A tryptophan in a surface loop was the landmark of this site on a gamma-glutamylcyclotransferase family protein from Aestuariivivens sediminis. The binder was an antibody Fv, numbered sequentially along each chain. Structures and outcomes alike were computed, with no assay behind them.

Target: MHSTNYLFVYGTLLSDVNNAMSKFLETHSEYVGKGYFPGKLYMVDWYPGAIAIKQGKNKVFGRIYRMSNAQKVLEVLDGYEGIDEGLYKRHIMEVFLESKTVYNCWVYLYNQPITDLEQIQSGDFLNP

Starting antibody: VH: QVQLVQSGAEVKKPGSSVKVSCKASGYTSTRDTTHWVRQAPGQGLEWMGVIYSRNGVTDYNQRFKGRVTITADESTSTAYMELSSLRSEDTAVYYCARGDYRDIYLEYWGQGTLVTVSS VL: DIVMTQTPLSLSVTPGQPASISCRSSRSMEDIILKRLLHWYLQKPGQSPQLLIYKASERYIGVPDRFSGSGSGTDFTLKISRVEAEDVGVYYCSQEFPDPPTFGQGTKLEIK

In silico complex, binder last:
Amino acid sequence: MHSTNYLFVYGTLLSDVNNAMSKFLETHSEYVGKGYFPGKLYMVDWYPGAIAIKQGKNKVFGRIYRMSNAQKVLEVLDGYEGIDEGLYKRHIMEVFLESKTVYNCWVYLYNQPITDLEQIQSGDFLNP
Amino acid sequence: QVQLVQSGAEVKKPGSSVKVSCKASGYTSTRDTTHWVRQAPGQGLEWMGVIYSRNGVTDYNQRFKGRVTITADESTSTAYMELSSLRSEDTAVYYCARGDYRDIYLEYWGQGTLVTVSS
Amino acid sequence: DIVMTQTPLSLSVTPGQPASISCRSSRSMEDIILKRLLHWYLQKPGQSPQLLIYKASERYIGVPDRFSGSGSGTDFTLKISRVEAEDVGVYYCSQEFPDPPTFGQGTKLEIK
Repeated sequence: MHSTNYLFVYGTLLSDVNNAMSKFLETHSEYVGKGYFPGKLYMVDWYPGAIAIKQGKNKVFGRIYRMSNAQKVLEVLDGYEGIDEGLYKRHIMEVFLESKTVYNCWVYLYNQPITDLEQIQSGDFLNP
Repeated sequence: QVQLVQSGAEVKKPGSSVKVSCKASGYTSTRDTTHWVRQAPGQGLEWMGVIYSRNGVTDYNQRFKGRVTITADESTSTAYMELSSLRSEDTAVYYCARGDYRDIYLEYWGQGTLVTVSS
Repeated sequence: DIVMTQTPLSLSVTPGQPASISCRSSRSMEDIILKRLLHWYLQKPGQSPQLLIYKASERYIGVPDRFSGSGSGTDFTLKISRVEAEDVGVYYCSQEFPDPPTFGQGTKLEIK
């Protein structure tokens, strides 16, 4: 089984959002640091969705958390992210810090068409 | 379509507790939220808290923290709000309202439950 | 907490005349995000609140096109192009970012 205790979040799970789910993550994990992965960020509604890219300069910025109980936390967050409905999909990805340290993190990637979505050019949900 | 039906009006003494129910029918989703909003006589709307039906995660307005408990029973599609240590200032109409996990506008509202706190 | 300030708090309008209600947020996010988190509700006399406008400018199903919402930054407006007797009630704006959700004080609309 491929697994990790690290979670990278870039959207509504950021602590700045301060909703019930971001508070849940905050109380069940430990903040590690800021990071990014190669990807594009889109405005789905009031919340964003990211896709990974193989080439290009675009980055998706966010934060890395170490979950205290990954199975329990991911079970709750999978429901929030609509995994069963195919809204997001969960993948383990390499996430980079400015120090060049790399973490293997769970990431919720957007799993619906992006054709009509506006790209957040900065790749940073809180600083579009 | 979706209907939210709340329990009936209650008269309570200061220091007691009240538990208001909110039963949903018509629409079912594992990704919905039930919010509680109150309105004192002649006053505006005040958000009290939310429960996420699937996982039971709750969040509360800090003004009520420690006095409000929101629960849900998925098998009956019913949410509950319990307010303890009642004061006369808690006299209000209490509404439940339904949203989605990601759509944070309150699309469906219950009929309201008048709770009167008097000695 | 985000404070939502509505003006005016009370309106008395002759039928057929326009009405305008302002809602100001105490904090702004980027305009694209804030618009999606700003909603308007109408509470008619003796009724529960009902969703009127969501995401600043989208009319909820069944809402007449004489209602329109607009705004950006911290300032949002609900307009009724021609007030009718059925429009009587209290109008609330709301914003749900950051938590907790907050409502404006309400604007009572009456017919002259």

That tryptophan, target W46, lay beside D45 and met both antibody chains. Nearby target helices presented A20, M21, K23, F24, V76, G79 and Y80. Each mutant was built on the best design so far, the incumbent, and compared with it.

After heavy-chain R31T and R102V, predicted affinity stood far below the incumbent's. R31 had hydrogen-bonded to the target's G79 backbone, while R102 had lain against target Y47 and formed a salt bridge with E81. Neither short replacement could offer an arginine's reach or charge, though the mutant's placement was too uncertain to read new contacts.

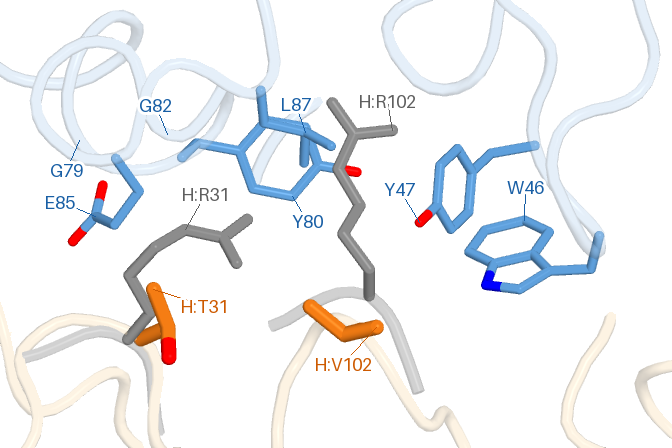
Heavy-chain R102V and R31T, laid onto the earlier pose near target W46, Y47 and G79, with old side chains gray, new ones orange and target residues blue. In every panel, a dashed line is a polar contact in that particular model; only those that persist from model to model count as bonds in the text.

Judged against the incumbent, the mutant with heavy-chain D59W and light-chain E30M had a looser predicted hold. Tryptophan kept the aspartate's contact with target A20 but gave up its salt bridge to K23, a plausible cost. M30 rested on target F125, where glutamate had met P128.

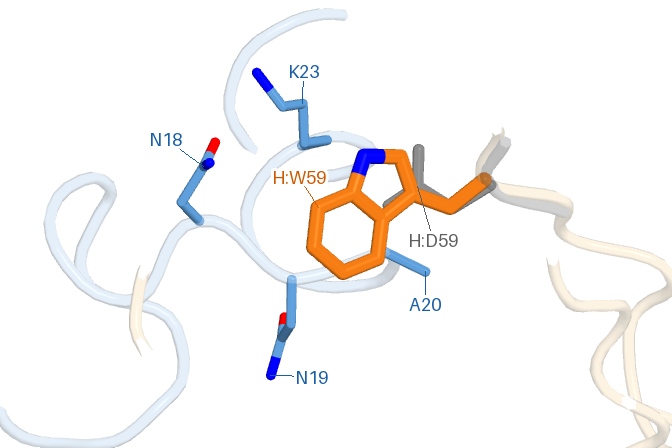
Heavy-chain D59W near target A20 and K23.

With heavy-chain Y52L and Y101L plus light-chain D99F, the modelled grip loosened. Y52 had covered target A20, M21 and Y80, but leucine reached only M21. L101 kept target Y80 and lost G79. F99 gained backbone hydrogen bonds with target V17 and N18, which apparently could not offset the missing rings.

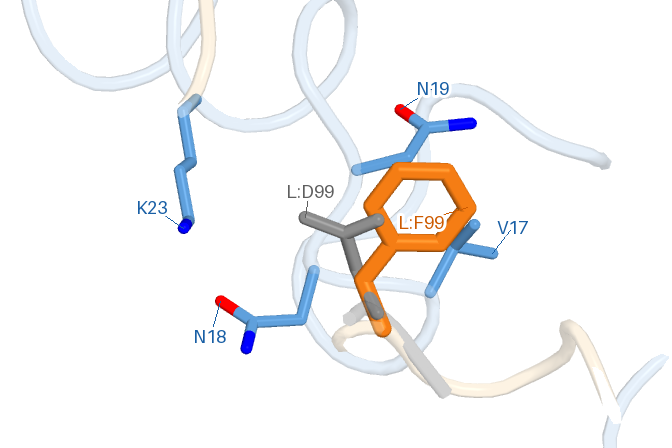
Light-chain D99F near target V17, N18 and N19.

Following heavy-chain R31K with light-chain I33D and P98F, computed affinity fell far below the incumbent's. The mutant could not be placed reliably. I33 had nestled among target M43, F125 and P128, a nonpolar patch likely to disfavor aspartate. Still, R31's bond to target G79 and P98's glancing contact with D16 and V17 were also at stake.

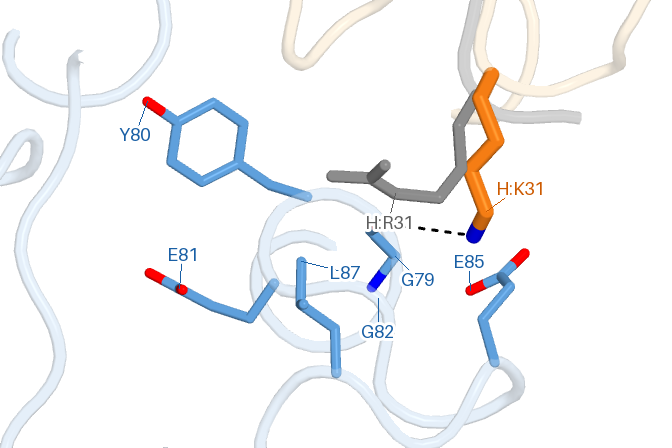
Heavy-chain R31K near target G79 and Y80.

Relative to the incumbent, the heavy-chain Y52D and light-chain M29V mutant had a much looser predicted hold. Light-chain position 29 made no consistent contact either way, pointing to the tyrosine. Its replacement merely brushed target M21, and heavy-chain R54 lost its salt bridge to target D84. A small, charged group seemed poorly suited to this greasy surface.

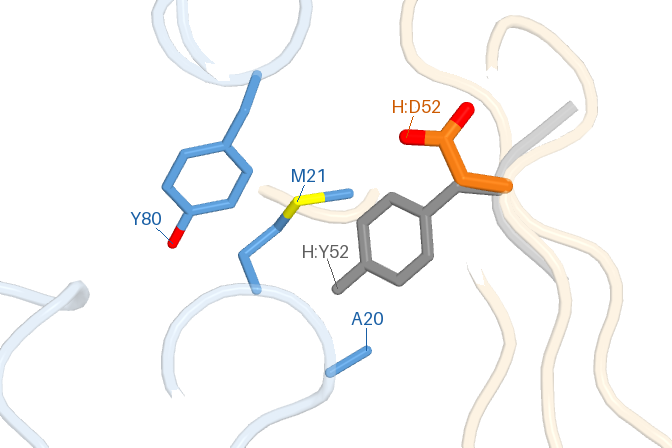
Heavy-chain Y52D near target A20, M21 and Y80.

Once heavy-chain R31T and V57I joined light-chain P98T, the modelled grip weakened sharply. I57 met target A20, M21 and F24 just as valine had, but neither threonine engaged the target steadily. The R31 hydrogen bond was gone, and light-chain F97 and D99 slipped from target V17 and N18, perhaps because proline had braced their loop.

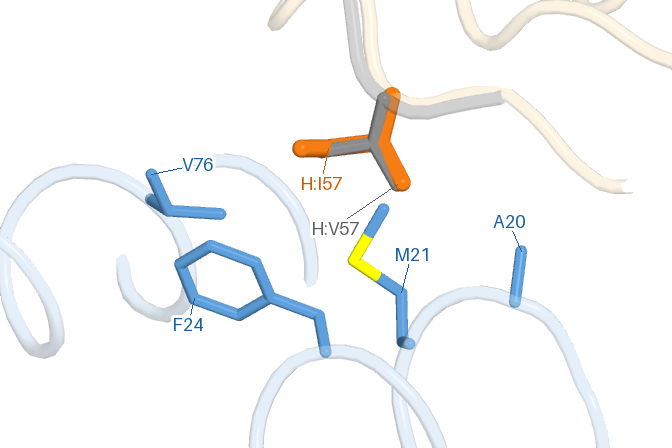
Heavy-chain V57I near target A20, M21 and F24.

After heavy-chain D103K and I104N with light-chain I32H, predicted affinity stood above the incumbent's. D103 had sat close to the like charge of target D45. Lysine removed that apparent repulsion, although it only grazed target W46, and N104 kept isoleucine's contact with that ring. H32 retained target M43, added P128 and hydrogen-bonded to the F125 backbone, as isoleucine's side chain could not. Light-chain R36 switched its salt bridge from target D45 to E118. The credit could not be divided, and all three edits were carried forward.

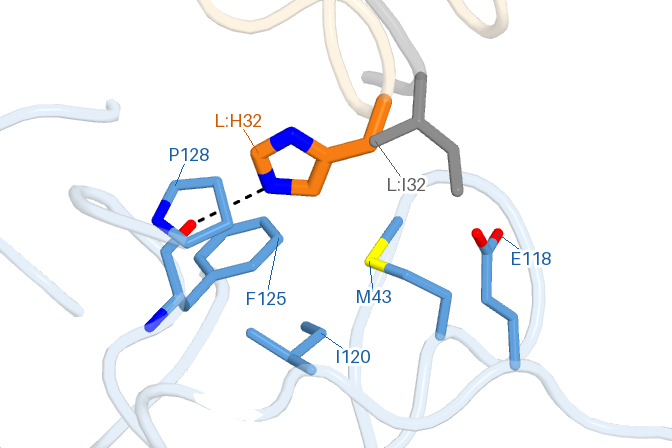
Light-chain I32H near target M43, F125 and P128.

Against this new incumbent, the light-chain R36M and P98F mutant had a looser predicted hold. Methionine still lay against target D45 and W46, but lost the M43 contact, the hydrogen bond to D45's backbone and the E118 salt bridge. F98 stayed peripheral. Length without arginine's polar tip seemed insufficient here.

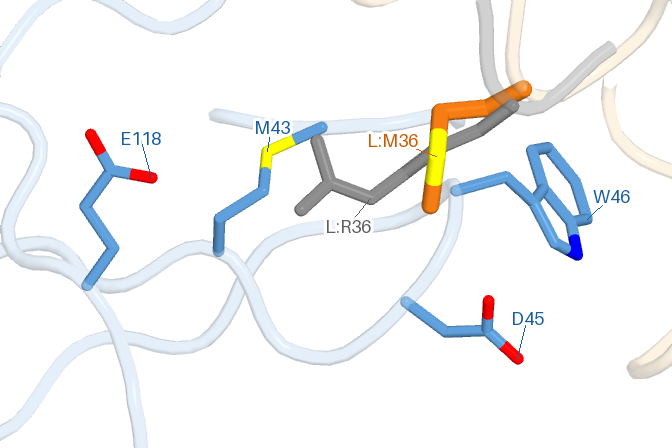
Light-chain R36M near target M43, D45, W46 and E118.

With heavy-chain Y52F and V57I plus light-chain P98D, the computed grip slackened greatly. F52 preserved contact with target A20 and M21, I57 traded A20 for F24, and D98 only skimmed the target. Light-chain D99 lost its backbone bond to target V17, and light-chain R36 its bridge to E118. These scattered shifts did not clearly explain so large a drop.

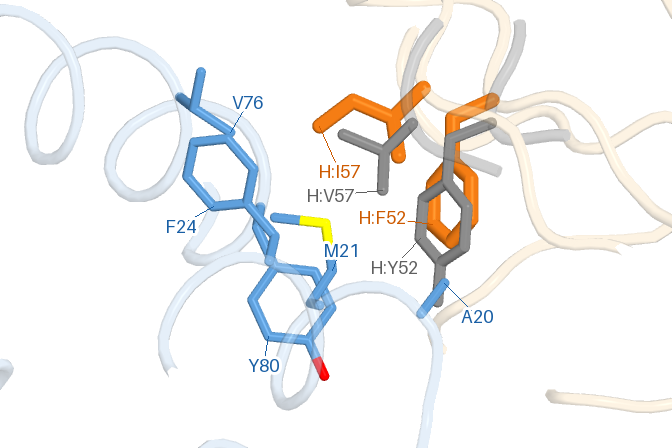
Heavy-chain V57I and Y52F near target A20, M21 and F24.

Following heavy-chain V57F with light-chain F97W and D99P, predicted affinity lay below the incumbent's. F57 reached target F24 and V76, but heavy-chain Y52 and D59 lost packing, suggesting crowding. W97 added target L126 and a hydrogen bond to V17. P99, lacking a backbone NH, forfeited D99's bonds with target V17 and N18.

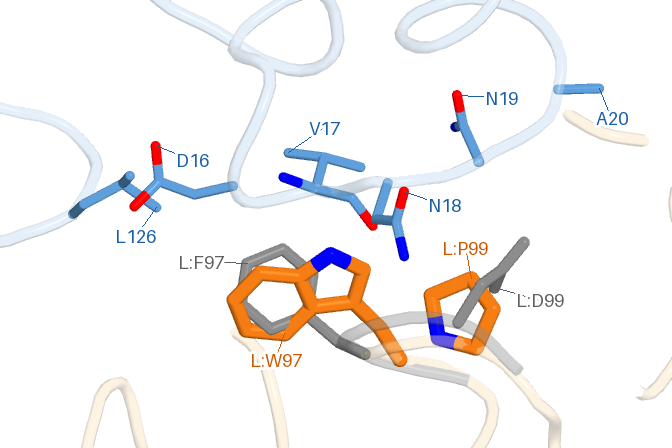
Light-chain D99P and F97W near target V17, N18, N19 and L126.

Compared with the incumbent, the heavy-chain D59E and Y101T mutant had a far looser modelled hold. Glutamate preserved the salt bridge to target K23. Threonine kept target Y80 but lost tyrosine's hydrogen bonds with W46 and G79, making it the likelier culprit, though contacts also faded elsewhere.

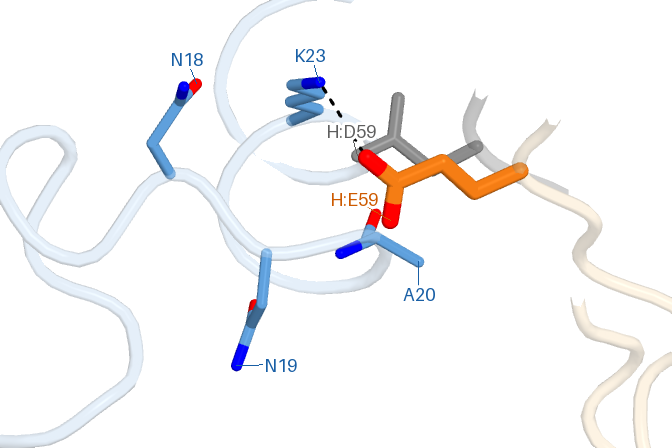
Heavy-chain D59E near target A20 and K23.

With heavy-chain Y101G and R102G plus light-chain H32D in place, the predicted grip weakened greatly. The glycines all but abandoned target W46, Y47, Y80 and L87, and probably made their loop floppier. D32 exchanged histidine's packing and hydrogen bond for a like-charge encounter with target E118.

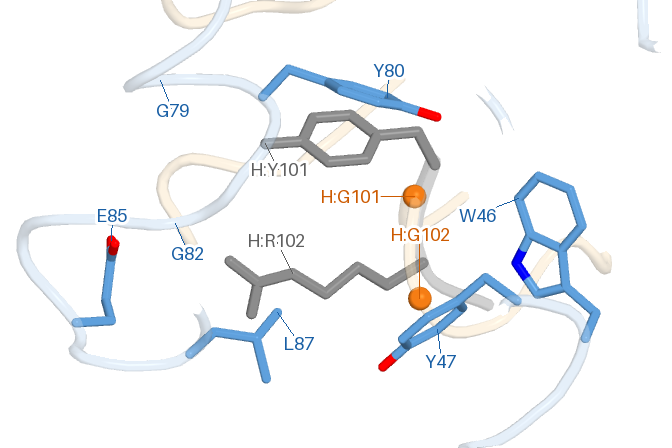
Heavy-chain R102G and Y101G near target W46, Y47, Y80 and L87.

After heavy-chain N55I and N104V with light-chain L37E, computed affinity stood below the incumbent's. I55 settled against target M21, V76, G79 and Y80, where asparagine had made only fleeting contact, and V104 stayed on W46. However, E37 largely left that tryptophan, and light-chain H32 and R36 lost their bonds to target F125 and E118. Placing an acid near this acidic edge may have outweighed the new packing.

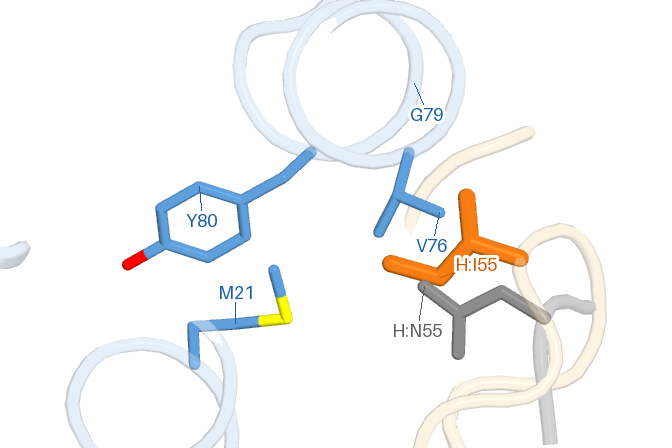
Heavy-chain N55I near target M21, V76, G79 and Y80.

Judged against the incumbent, the mutant combining heavy-chain N104H with light-chain R36K and L37F had a much looser predicted hold. All three still touched target W46, but lysine reproduced neither arginine's backbone hydrogen bond nor its salt bridge. Light-chain H32 also lost its hold on target M43 and F125. Charge alone seemed inadequate, and the added rings may have crowded the site.

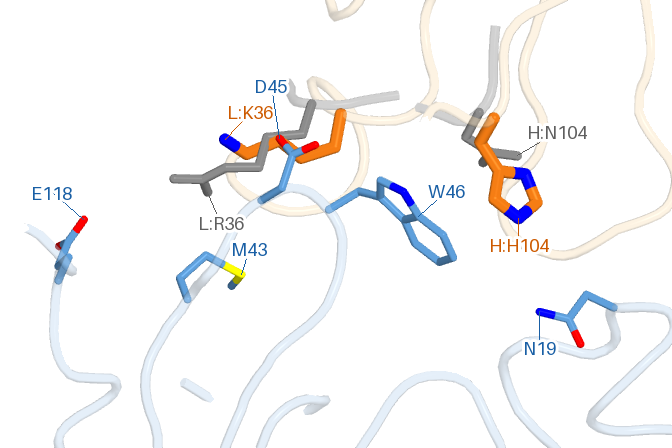
Light-chain R36K and heavy-chain N104H near target D45, W46 and E118.

With heavy-chain Y52F and Y101L plus light-chain D99K, the modelled grip loosened sharply. F52 lost target A20, L101 kept Y80 without tyrosine's hydrogen bonds, and K99 let go of target N18 and N19. Several footholds had eroded together, so no single edit could be blamed.

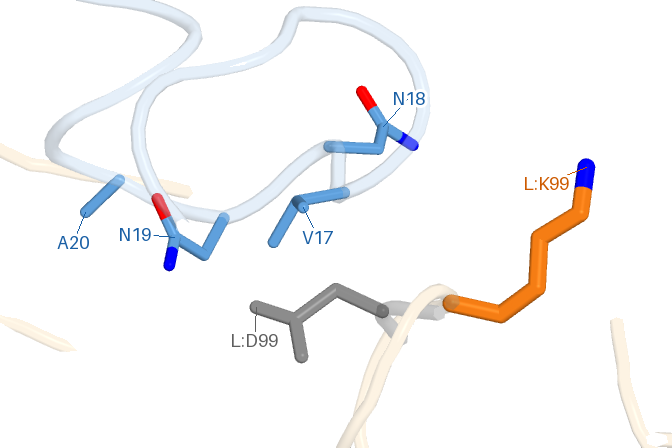
Light-chain D99K near target V17, N18 and N19.

Following heavy-chain N55F and V57I, predicted affinity rose above the incumbent's. Where asparagine had hardly engaged, F55 spread across target M21, V76, G79 and Y80. I57 kept valine's contacts with target A20 and M21 and added F24. Fuller burial of this nonpolar face probably outweighed a lost hydrogen bond between heavy-chain Y101 and target Y80. Neither edit was tested alone, and both were carried forward.

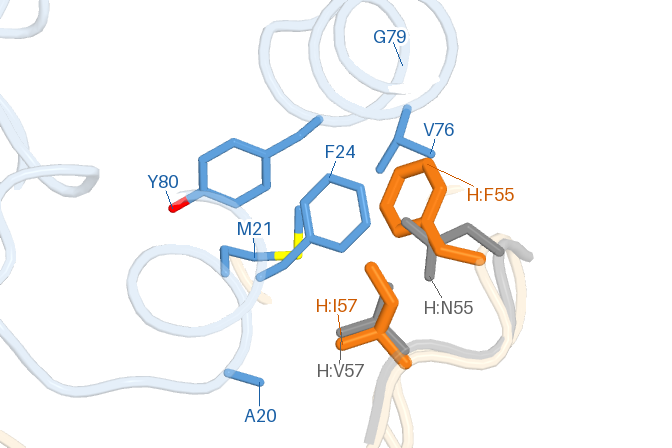
Heavy-chain V57I and N55F near target M21, F24, V76 and Y80.

Against that incumbent, the heavy-chain R102V and light-chain F97T mutant had a far looser predicted hold. Valine kept the backbone bond to target W46 and contact with Y47, but lost arginine's reach to L87 and Y80. T97 no longer covered target V17. Both side chains appeared too short for their places.

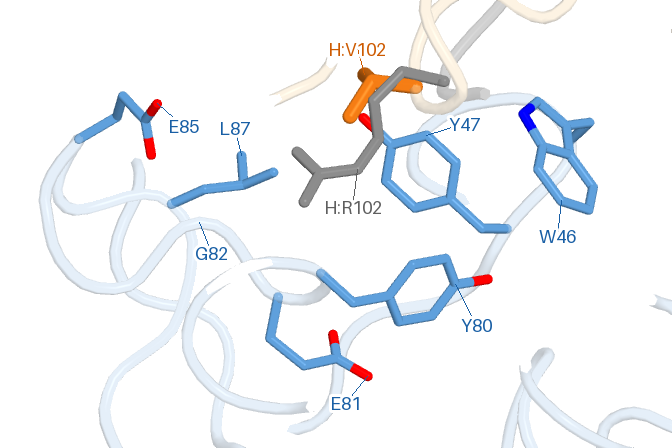
Heavy-chain R102V near target W46, Y47, Y80 and L87.

The overall best design carried heavy-chain N55F, V57I, D103K and I104N with light-chain I32H. It was predicted to bind far better than the start, with a confidently modelled interface.

Final antibody: VH: QVQLVQSGAEVKKPGSSVKVSCKASGYTSTRDTTHWVRQAPGQGLEWMGVIYSRFGITDYNQRFKGRVTITADESTSTAYMELSSLRSEDTAVYYCARGDYRKNYLEYWGQGTLVTVSS VL: DIVMTQTPLSLSVTPGQPASISCRSSRSMEDHILKRLLHWYLQKPGQSPQLLIYKASERYIGVPDRFSGSGSGTDFTLKISRVEAEDVGVYYCSQEFPDPPTFGQGTKLEIK

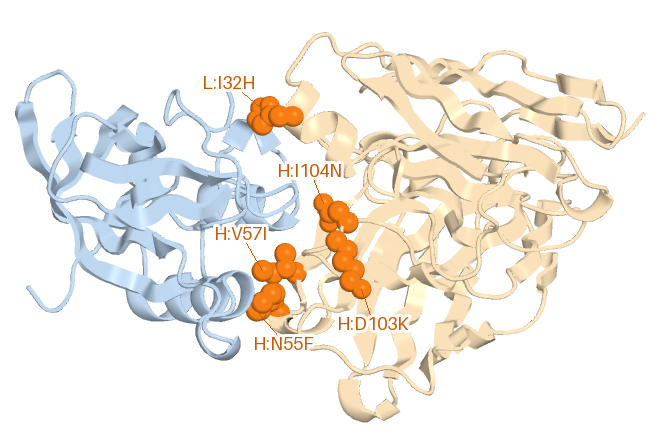
The whole final complex, with the target pale blue, the antibody pale orange and side chains that differ from the start as orange spheres.

The predictions favored nonpolar cover over the target's helices, supplied by heavy-chain Y52, F55 and I57, with an acid at heavy-chain 59 facing target K23. They favored long or aromatic hydrogen-bonding side chains around target G79, Y80 and E85, namely heavy-chain R31, Y101 and R102. Target W46 was best enclosed by heavy-chain N104 and light-chain R36 and L37, with light-chain K55 answering target D45. Light-chain H32 and I33 suited the patch around target F125, while light-chain F97 and D99 held target V17 through N19.

The predictions disfavored acids near target D45 and E118, charges on nonpolar patches, and trimming the contacting arginines and tyrosines. Every mutant that replaced light-chain P98 also fared worse, despite its slight contact. Because edits always came in groups, these preferences remained inferences about combinations of side chains.